Student: What chemical problem does this site pose for a binder?

Tutor: The target is a cupin type-1 domain-containing protein from Candidatus Magasanikbacteria, and the site spans strands and loops that mix nonpolar, polar and charged groups. A binder has to displace water there, fitting the nonpolar surface while leaving no polar group buried without a partner. Every structure and binding effect here is a prediction from modeling, with nothing measured.

Student: The target sequence is: MEDEPFVTTYRFHKDDTKKTRVLESVRVGGVYITRMIIHPKAIVGNVYFKQTNMVFFAQVGQVHATFVQINGGQEKTFQLDPESGIIHIPPNVAFAIKNTQETDSVVVSFSDQPLHDRDDDVSYEVFTS

The starting design, a helical minibinder of 75 residues, is: HLTEKEREELFERDTKQAFRKLVQLLSQPNPDLDEIEKVLNELMELVKDVPGAEAFIEFIEAFQLEVEKKKAEQQ

Predicted structure:
Amino acid sequence: MEDEPFVTTYRFHKDDTKKTRVLESVRVGGVYITRMIIHPKAIVGNVYFKQTNMVFFAQVGQVHATFVQINGGQEKTFQLDPESGIIHIPPNVAFAIKNTQETDSVVVSFSDQPLHDRDDDVSYEVFTS
Amino acid sequence: HLTEKEREELFERDTKQAFRKLVQLLSQPNPDLDEIEKVLNELMELVKDVPGAEAFIEFIEAFQLEVEKKKAEQQ
Repeated sequence: MEDEPFVTTYRFHKDDTKKTRVLESVRVGGVYITRMIIHPKAIVGNVYFKQTNMVFFAQVGQVHATFVQINGGQEKTFQLDPESGIIHIPPNVAFAIKNTQETDSVVVSFSDQPLHDRDDDVSYEVFTS
Repeated sequence: HLTEKEREELFERDTKQAFRKLVQLLSQPNPDLDEIEKVLNELMELVKDVPGAEAFIEFIEAFQLEVEKKKAEQQ
């Protein structure tokens, strides 16, 4: 078998182990991309990052996203849909995203470090269910 | 003359640096839309021919549209 010059596989890896959502993730170079398919009434997030920057947008449907500045106490909730533009979540801002619809919503995020990094992720209960 | 490993390391470095530059520009109180556009073009050039990078390309295109809208609002 001939070793071709590789083509790095930038295909999404699916995580459908939970019934509430499907996560599809891929790394392209130094940028980490996660597509979050959020089932009706489900919540994703309840974390903040110590050093990771995340940029995201709603691709399909709409969601309620709540953000909490853990150092400053500021809290804000947005209803986001594909026309809402792009949101940057800096470090030390906790977030949770809830699909309040009866159909799937899709959110796509980009980060400068892998999500679920044990040293960077801090659980923070923004939504209590 | 670069090895495959060296090309991969440069790609990782270049995409990460461009993305972090974008983030830094977005953190400014009055973001420099011309610089953001340049960085988005740089990101697109890095990833446009990469198989499987469609989600990244979609992000860049959506962002380019948002920048165009904001520039029109400044007129």

Where does it sit on the target?

Tutor: It has no reliably predicted placement. It serves as the running best, and each candidate is made from the running best and compared with it.

Student: The first candidate is E4R, in the binder's helix 1. What happens?

Tutor: Predicted binding is about the same. The edit reverses a charge near the binder's N-terminus, but neither version settles on the target, so there are no contacts to compare. The start remains the running best.

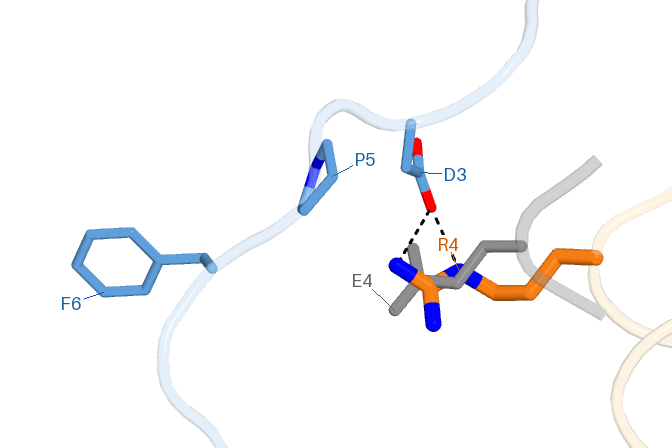
Binder edit E4R near target D3, P5 and F6, with the old side chain gray, the new one orange and target residues blue. Throughout, dashed lines are the polar contacts of just the one model drawn; some don't hold up in repeat predictions, and the text doesn't count them.

Student: What about K16R, further along that helix?

Tutor: This is computed to be neutral and is not kept. Arginine preserves the positive charge and offers more hydrogen-bond donors, yet the binder's position stays uncertain.

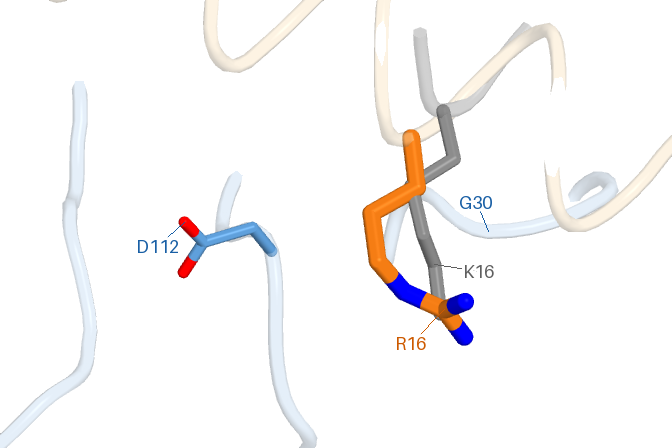
Binder edit K16R with target G30 and D112.

Student: And K16D+A55I, in helices 1 and 3?

Tutor: Predicted binding hardly changes, so neither edit is carried forward. This candidate does take up a defined position, with its D16 grazing target G30 and its I55 resting against target F12, I33 and V108. Isoleucine suits those nonpolar strand residues chemically, but the pair brings no net gain.

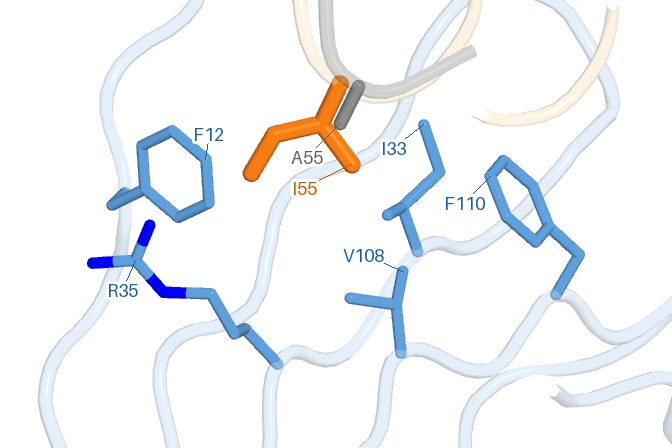
Binder edit A55I with target F12, I33, R35, V108 and F110.

Student: How does K16P+A53G fare?

Tutor: Predicted binding is weaker, and the pair is dropped. With no dependable placement before or after, contacts cannot explain it. Proline may disrupt helix 1, and glycine may loosen the loop before helix 3.

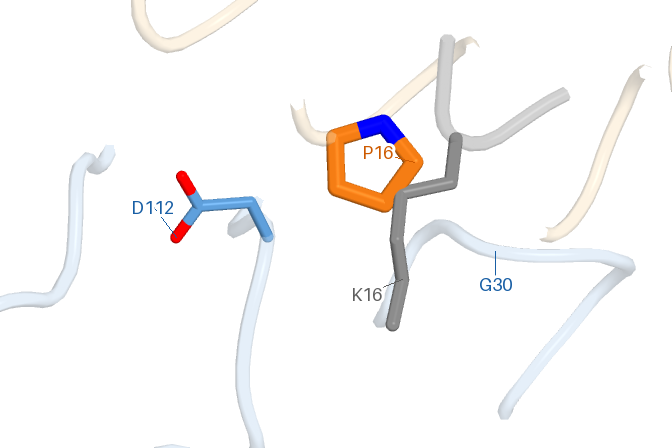
Binder edit K16P with target G30 and D112.

Student: Next is F56V+E58S, both in helix 3.

Tutor: That pair is computed to be unfavorable and is set aside. Again, neither design docks convincingly. Valine and serine are smaller and less helix-friendly than the residues they replace, so either could contribute.

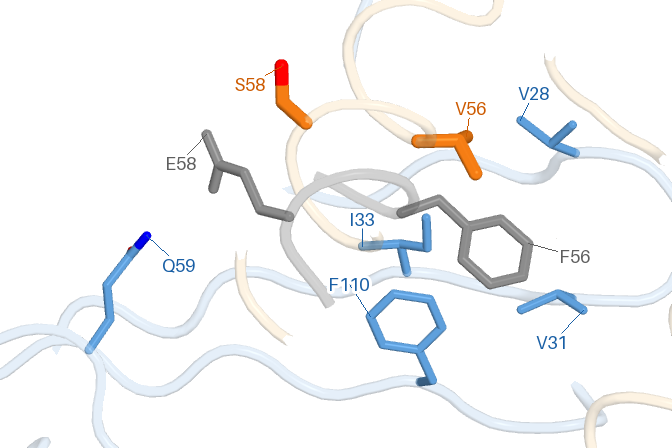
Binder edits F56V+E58S with target V28, V31, I33, Q59 and F110.

Student: What does F56L do alone?

Tutor: It leaves predicted binding roughly level. Where the start has no clear contacts, the binder's L56 lies against target V28, V31 and F110. Leucine apparently fits this nonpolar patch, but without an advantage, so F56 stays.

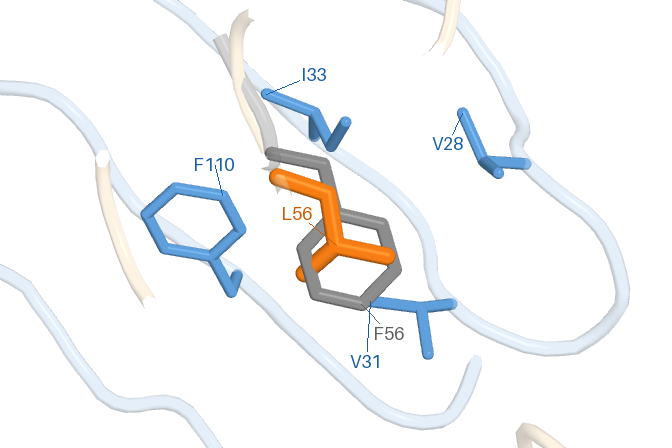
Binder edit F56L with target V28, V31, I33 and F110.

Student: And E8L, in helix 1?

Tutor: There is no real change in predicted binding. Trading a charge for a greasy side chain does not anchor the binder, and the start is still the running best.

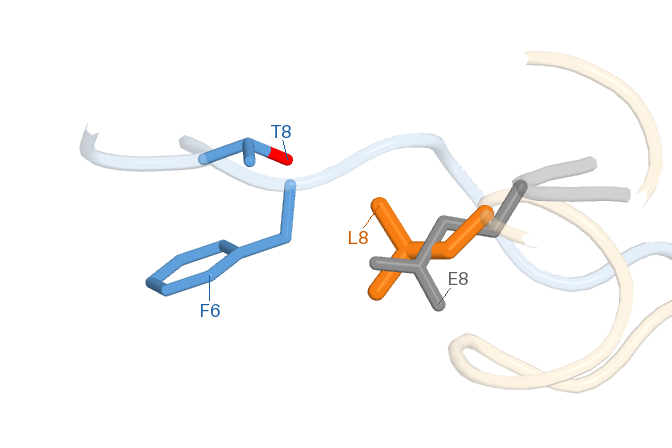
Binder edit E8L with target F6 and T8.

Student: What about P51E+E66Q, in the loop before helix 3 and in the helix itself?

Tutor: Predicted binding is stronger, and this becomes the running best. The previously unplaced binder now has a defined position. Its E51 touches target V7, while its Q66 rests on target I86 and hydrogen-bonds to the backbone of target P82. Unlike glutamate, glutamine can donate a hydrogen bond to a backbone carbonyl, and replacing proline may free the loop. Either edit could be responsible.

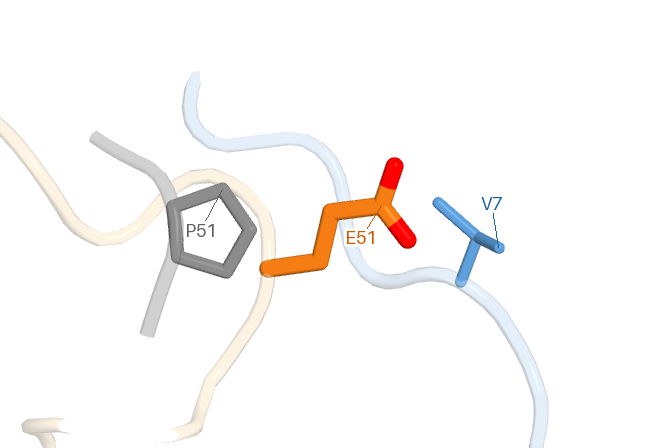
Binder edit P51E with target V7.

Student: On that design, how does F19G+F56L do?

Tutor: It is computed to be unfavorable. In the running best, binder F19 in helix 1 covers target V31, V55, F110, S111 and D112, and binder F56 covers target V28, V31, I33 and F110. The candidate loses that defined placement. Since F56L alone is neutral in the starting design, suspicion falls on glycine, which removes a whole ring and can weaken the helix, though the backgrounds differ. Both phenylalanines stay.

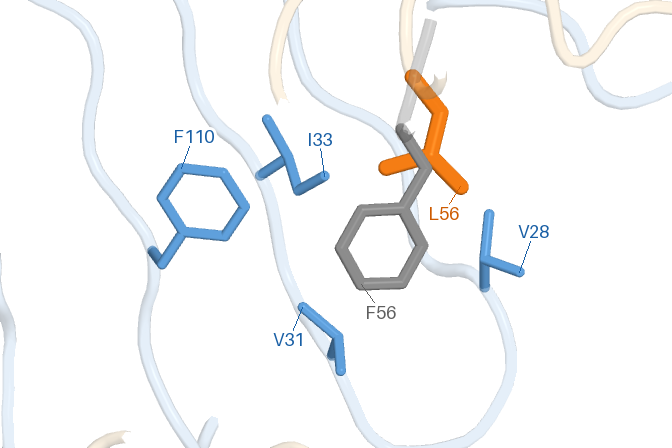
Binder edit F56L with target V28, V31, I33 and F110.

Student: What about G52L, in the loop before helix 3?

Tutor: Predicted binding is weaker, so glycine is kept. Binder G52 only brushes target T8 and Y10, and with leucine the placement becomes uncertain. There may be too little room for a side chain, or the loop may need a backbone shape that glycine adopts more easily.

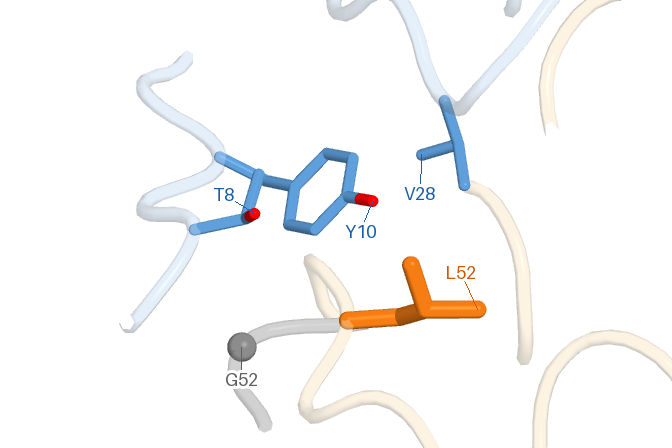
Binder edit G52L, overlaid on the earlier design's pose, with target T8, Y10 and V28.

Student: And V23T, in helix 1?

Tutor: This edit is computed to be favorable and joins the running best. Binder residue 23 lies against target N53 and H88 both before and after. Threonine resembles valine in shape but carries a hydroxyl, which may suit those polar neighbors, although no new hydrogen bond appears.

The interface also shifts elsewhere. Binder F59 picks up target V55 as binder L26 leaves it, and binder E51 and A62 lose touch with target V7 and F57, respectively. The gain may therefore not be purely local.

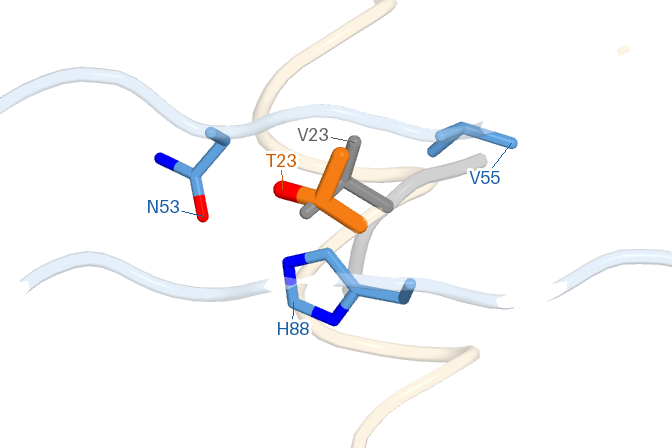
Binder edit V23T with target N53, V55 and H88.

Student: What happens with F19Q?

Tutor: Predicted binding is much weaker, and the edit is rejected. The binder's ring spans target V31, V55 and F110 and reaches S111 and D112, whereas the glutamine version has no reliable placement. Glutamine is comfortable in a helix, so the likely cost is swapping a broad nonpolar face for an amide that needs polar partners. This single edit shows that F19 matters in its own right.

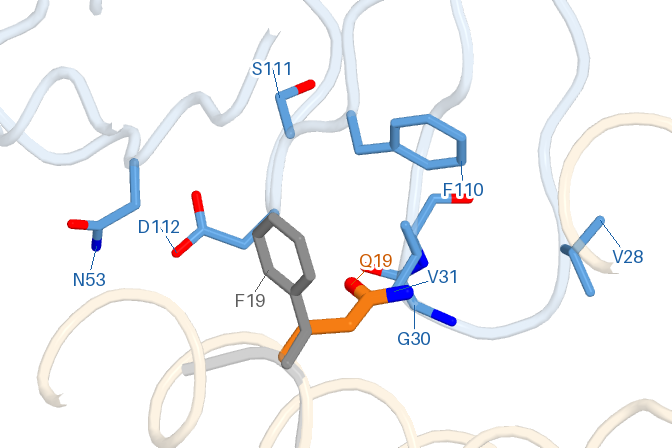
Binder edit F19Q, overlaid on the earlier design's pose, with target V28, G30, V31, N53, F110, S111 and D112.

Student: How about F11L+F56Y, in helices 1 and 3?

Tutor: The pair makes predicted binding weaker and is not kept. Binder F11 rests on target V28 and G29, and binder F56 on target V28, V31, I33 and F110, but the candidate no longer docks clearly. Leucine may cover less surface, or tyrosine may push a hydroxyl into a nonpolar patch. Their effects cannot be separated.

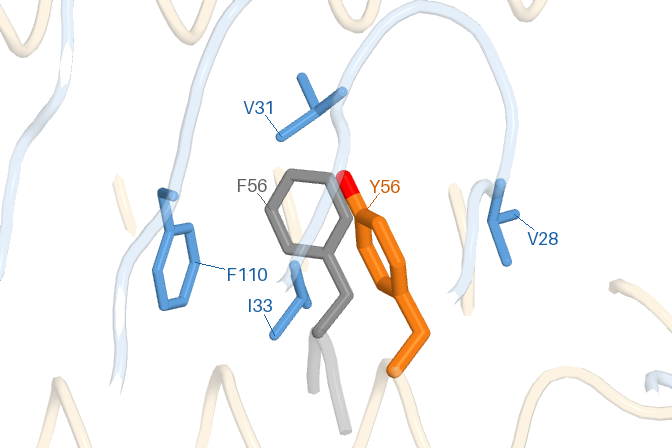
Binder edit F56Y with target V28, V31, I33 and F110.

Student: And E12L, in helix 1?

Tutor: That is computed to be unfavorable, so E12 stays. The binder's glutamate sits against target G29, while leucine only skims target G29 and G30. Target V55 also switches from binder F59 back to binder L26. A glycine loop offers leucine little to grip, and losing a negative charge near target R27 may add to the cost.

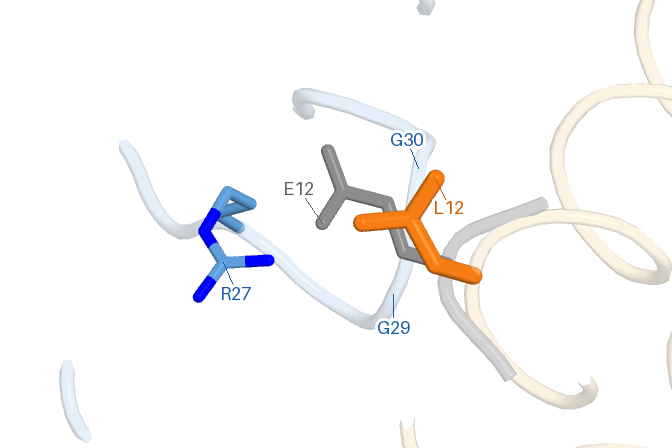
Binder edit E12L with target R27, G29 and G30.

Student: Next is A55K+F59I, both in helix 3.

Tutor: Here predicted binding is weaker, and the running best is unchanged. Binder A55 contacts target F12 and I33, and binder F59 lies across target V55, F57 and F110. After the edits, the binder has no settled position. Lysine would bring a positive charge into nonpolar surroundings near target R35, and isoleucine lacks the ring's reach. Either could explain the loss.

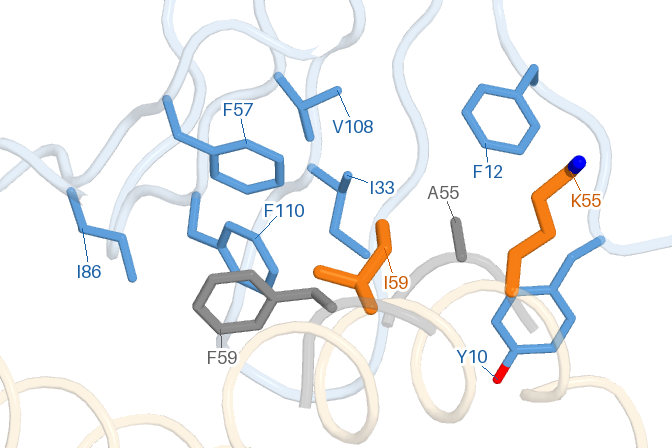
Binder edits A55K+F59I with target Y10, F12, I33, F57, I86, V108 and F110.

Student: What about A55L+A62I, in the same helix?

Tutor: Predicted binding is much stronger, making this the running best. Binder L55 keeps alanine's contacts with target F12 and I33 and extends to target R35 and V108. Binder A62 has no consistent partner, but I62 meets target F57 and I86. Elsewhere, binder E12 gains a salt bridge with target R27, and binder E58 rests on target F57 and hydrogen-bonds to target Q59.

The larger nonpolar side chains probably fill space that the alanines leave open. Neither gets sole credit, and the earlier neutral pair containing A55I cautions that bulk at binder position 55 is no guarantee.

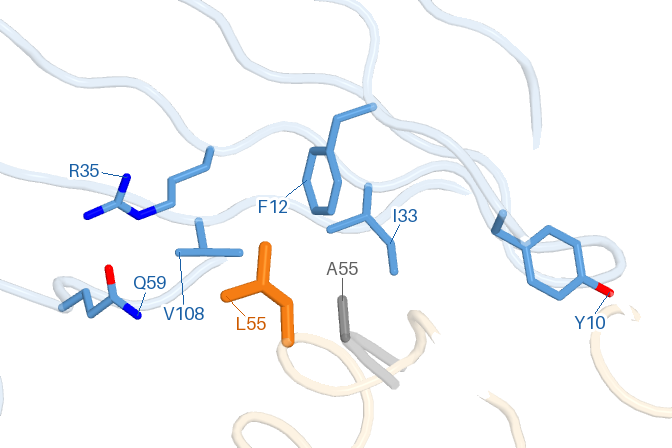
Binder edit A55L with target Y10, F12, I33, R35, Q59 and V108.

Student: How does E4P fare, early in helix 1?

Tutor: It is computed to be about neutral and is not carried forward. Binder E4 touches target F6, while proline has no lasting contact, so that interaction seems to matter little. Proline is also often tolerated in a helix's first turn.

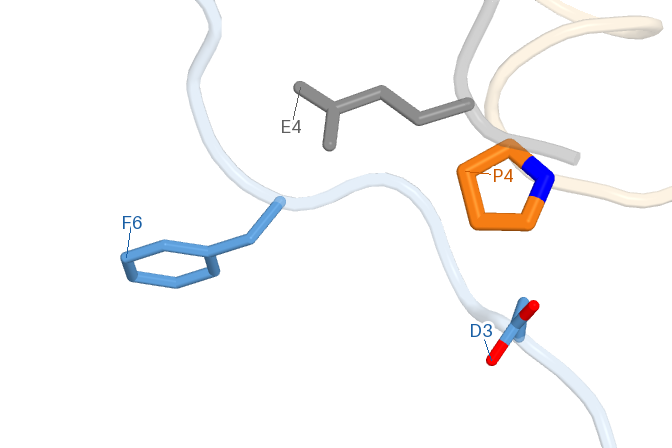
Binder edit E4P with target D3 and F6.

Student: And L43F, in helix 2?

Tutor: The edit is computed to be strongly unfavorable, so L43 stays. That binder leucine has no regular contact with the target, and phenylalanine only grazes target V31. The contacts do not explain so large a loss. Perhaps the ring disturbs the packing between the binder's own helices.

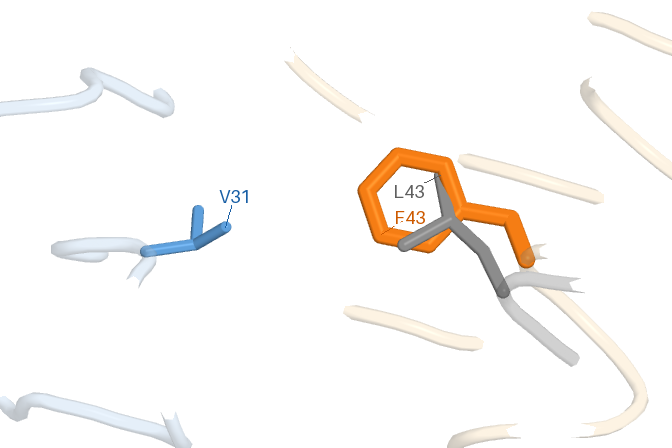
Binder edit L43F with target V31.

Student: Which design is best overall?

Tutor: The one carrying V23T+P51E+A55L+A62I+E66Q. Its predicted binding is much stronger than the start's, and its interface is modeled with confidence.

Its sequence is: HLTEKEREELFERDTKQAFRKLTQLLSQPNPDLDEIEKVLNELMELVKDVEGAELFIEFIEIFQLQVEKKKAEQQ

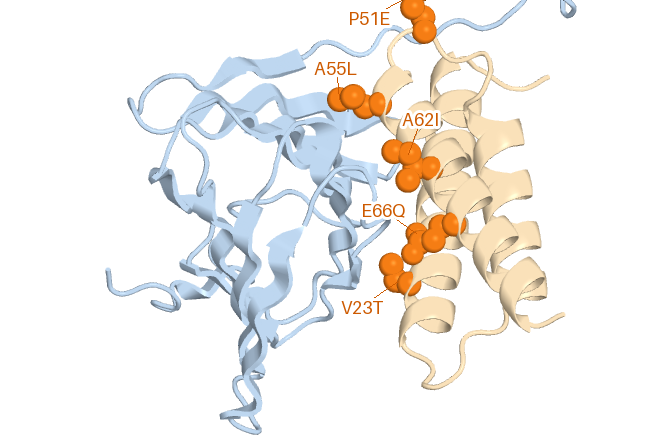
The whole final complex, with the target pale blue, the binder pale orange and side chains that differ from the start as orange spheres.

Student: So what does this target want from a binder?

Tutor: The predictions favor broad nonpolar coverage of its strands by helices 1 and 3. Phenylalanine at binder position 19, over target V31, V55 and F110, has the clearest individual support. Binder F11, F56 and F59 extend the aromatic surface, though leucine at 56 is tolerated in the starting design. Leucine at binder position 55 and isoleucine at 62 are favored together, the first facing target F12, I33 and V108 and the second target F57 and I86.

Around that core, the models favor polar side chains. Binder T23 sits by target N53, binder E12 and R20 form salt bridges with target R27 and D112, and binder E58 hydrogen-bonds to target Q59. Binder Q66, favored together with E51, now hydrogen-bonds to the backbone of target I86.

The predictions argue against a polar replacement for binder F19, or leucine in place of binder E12 or G52. Lysine at binder position 55 and tyrosine at 56 are suspect, but appear only in pairs. They also favor keeping leucine over phenylalanine at binder position 43, even though it makes no steady contact with the target.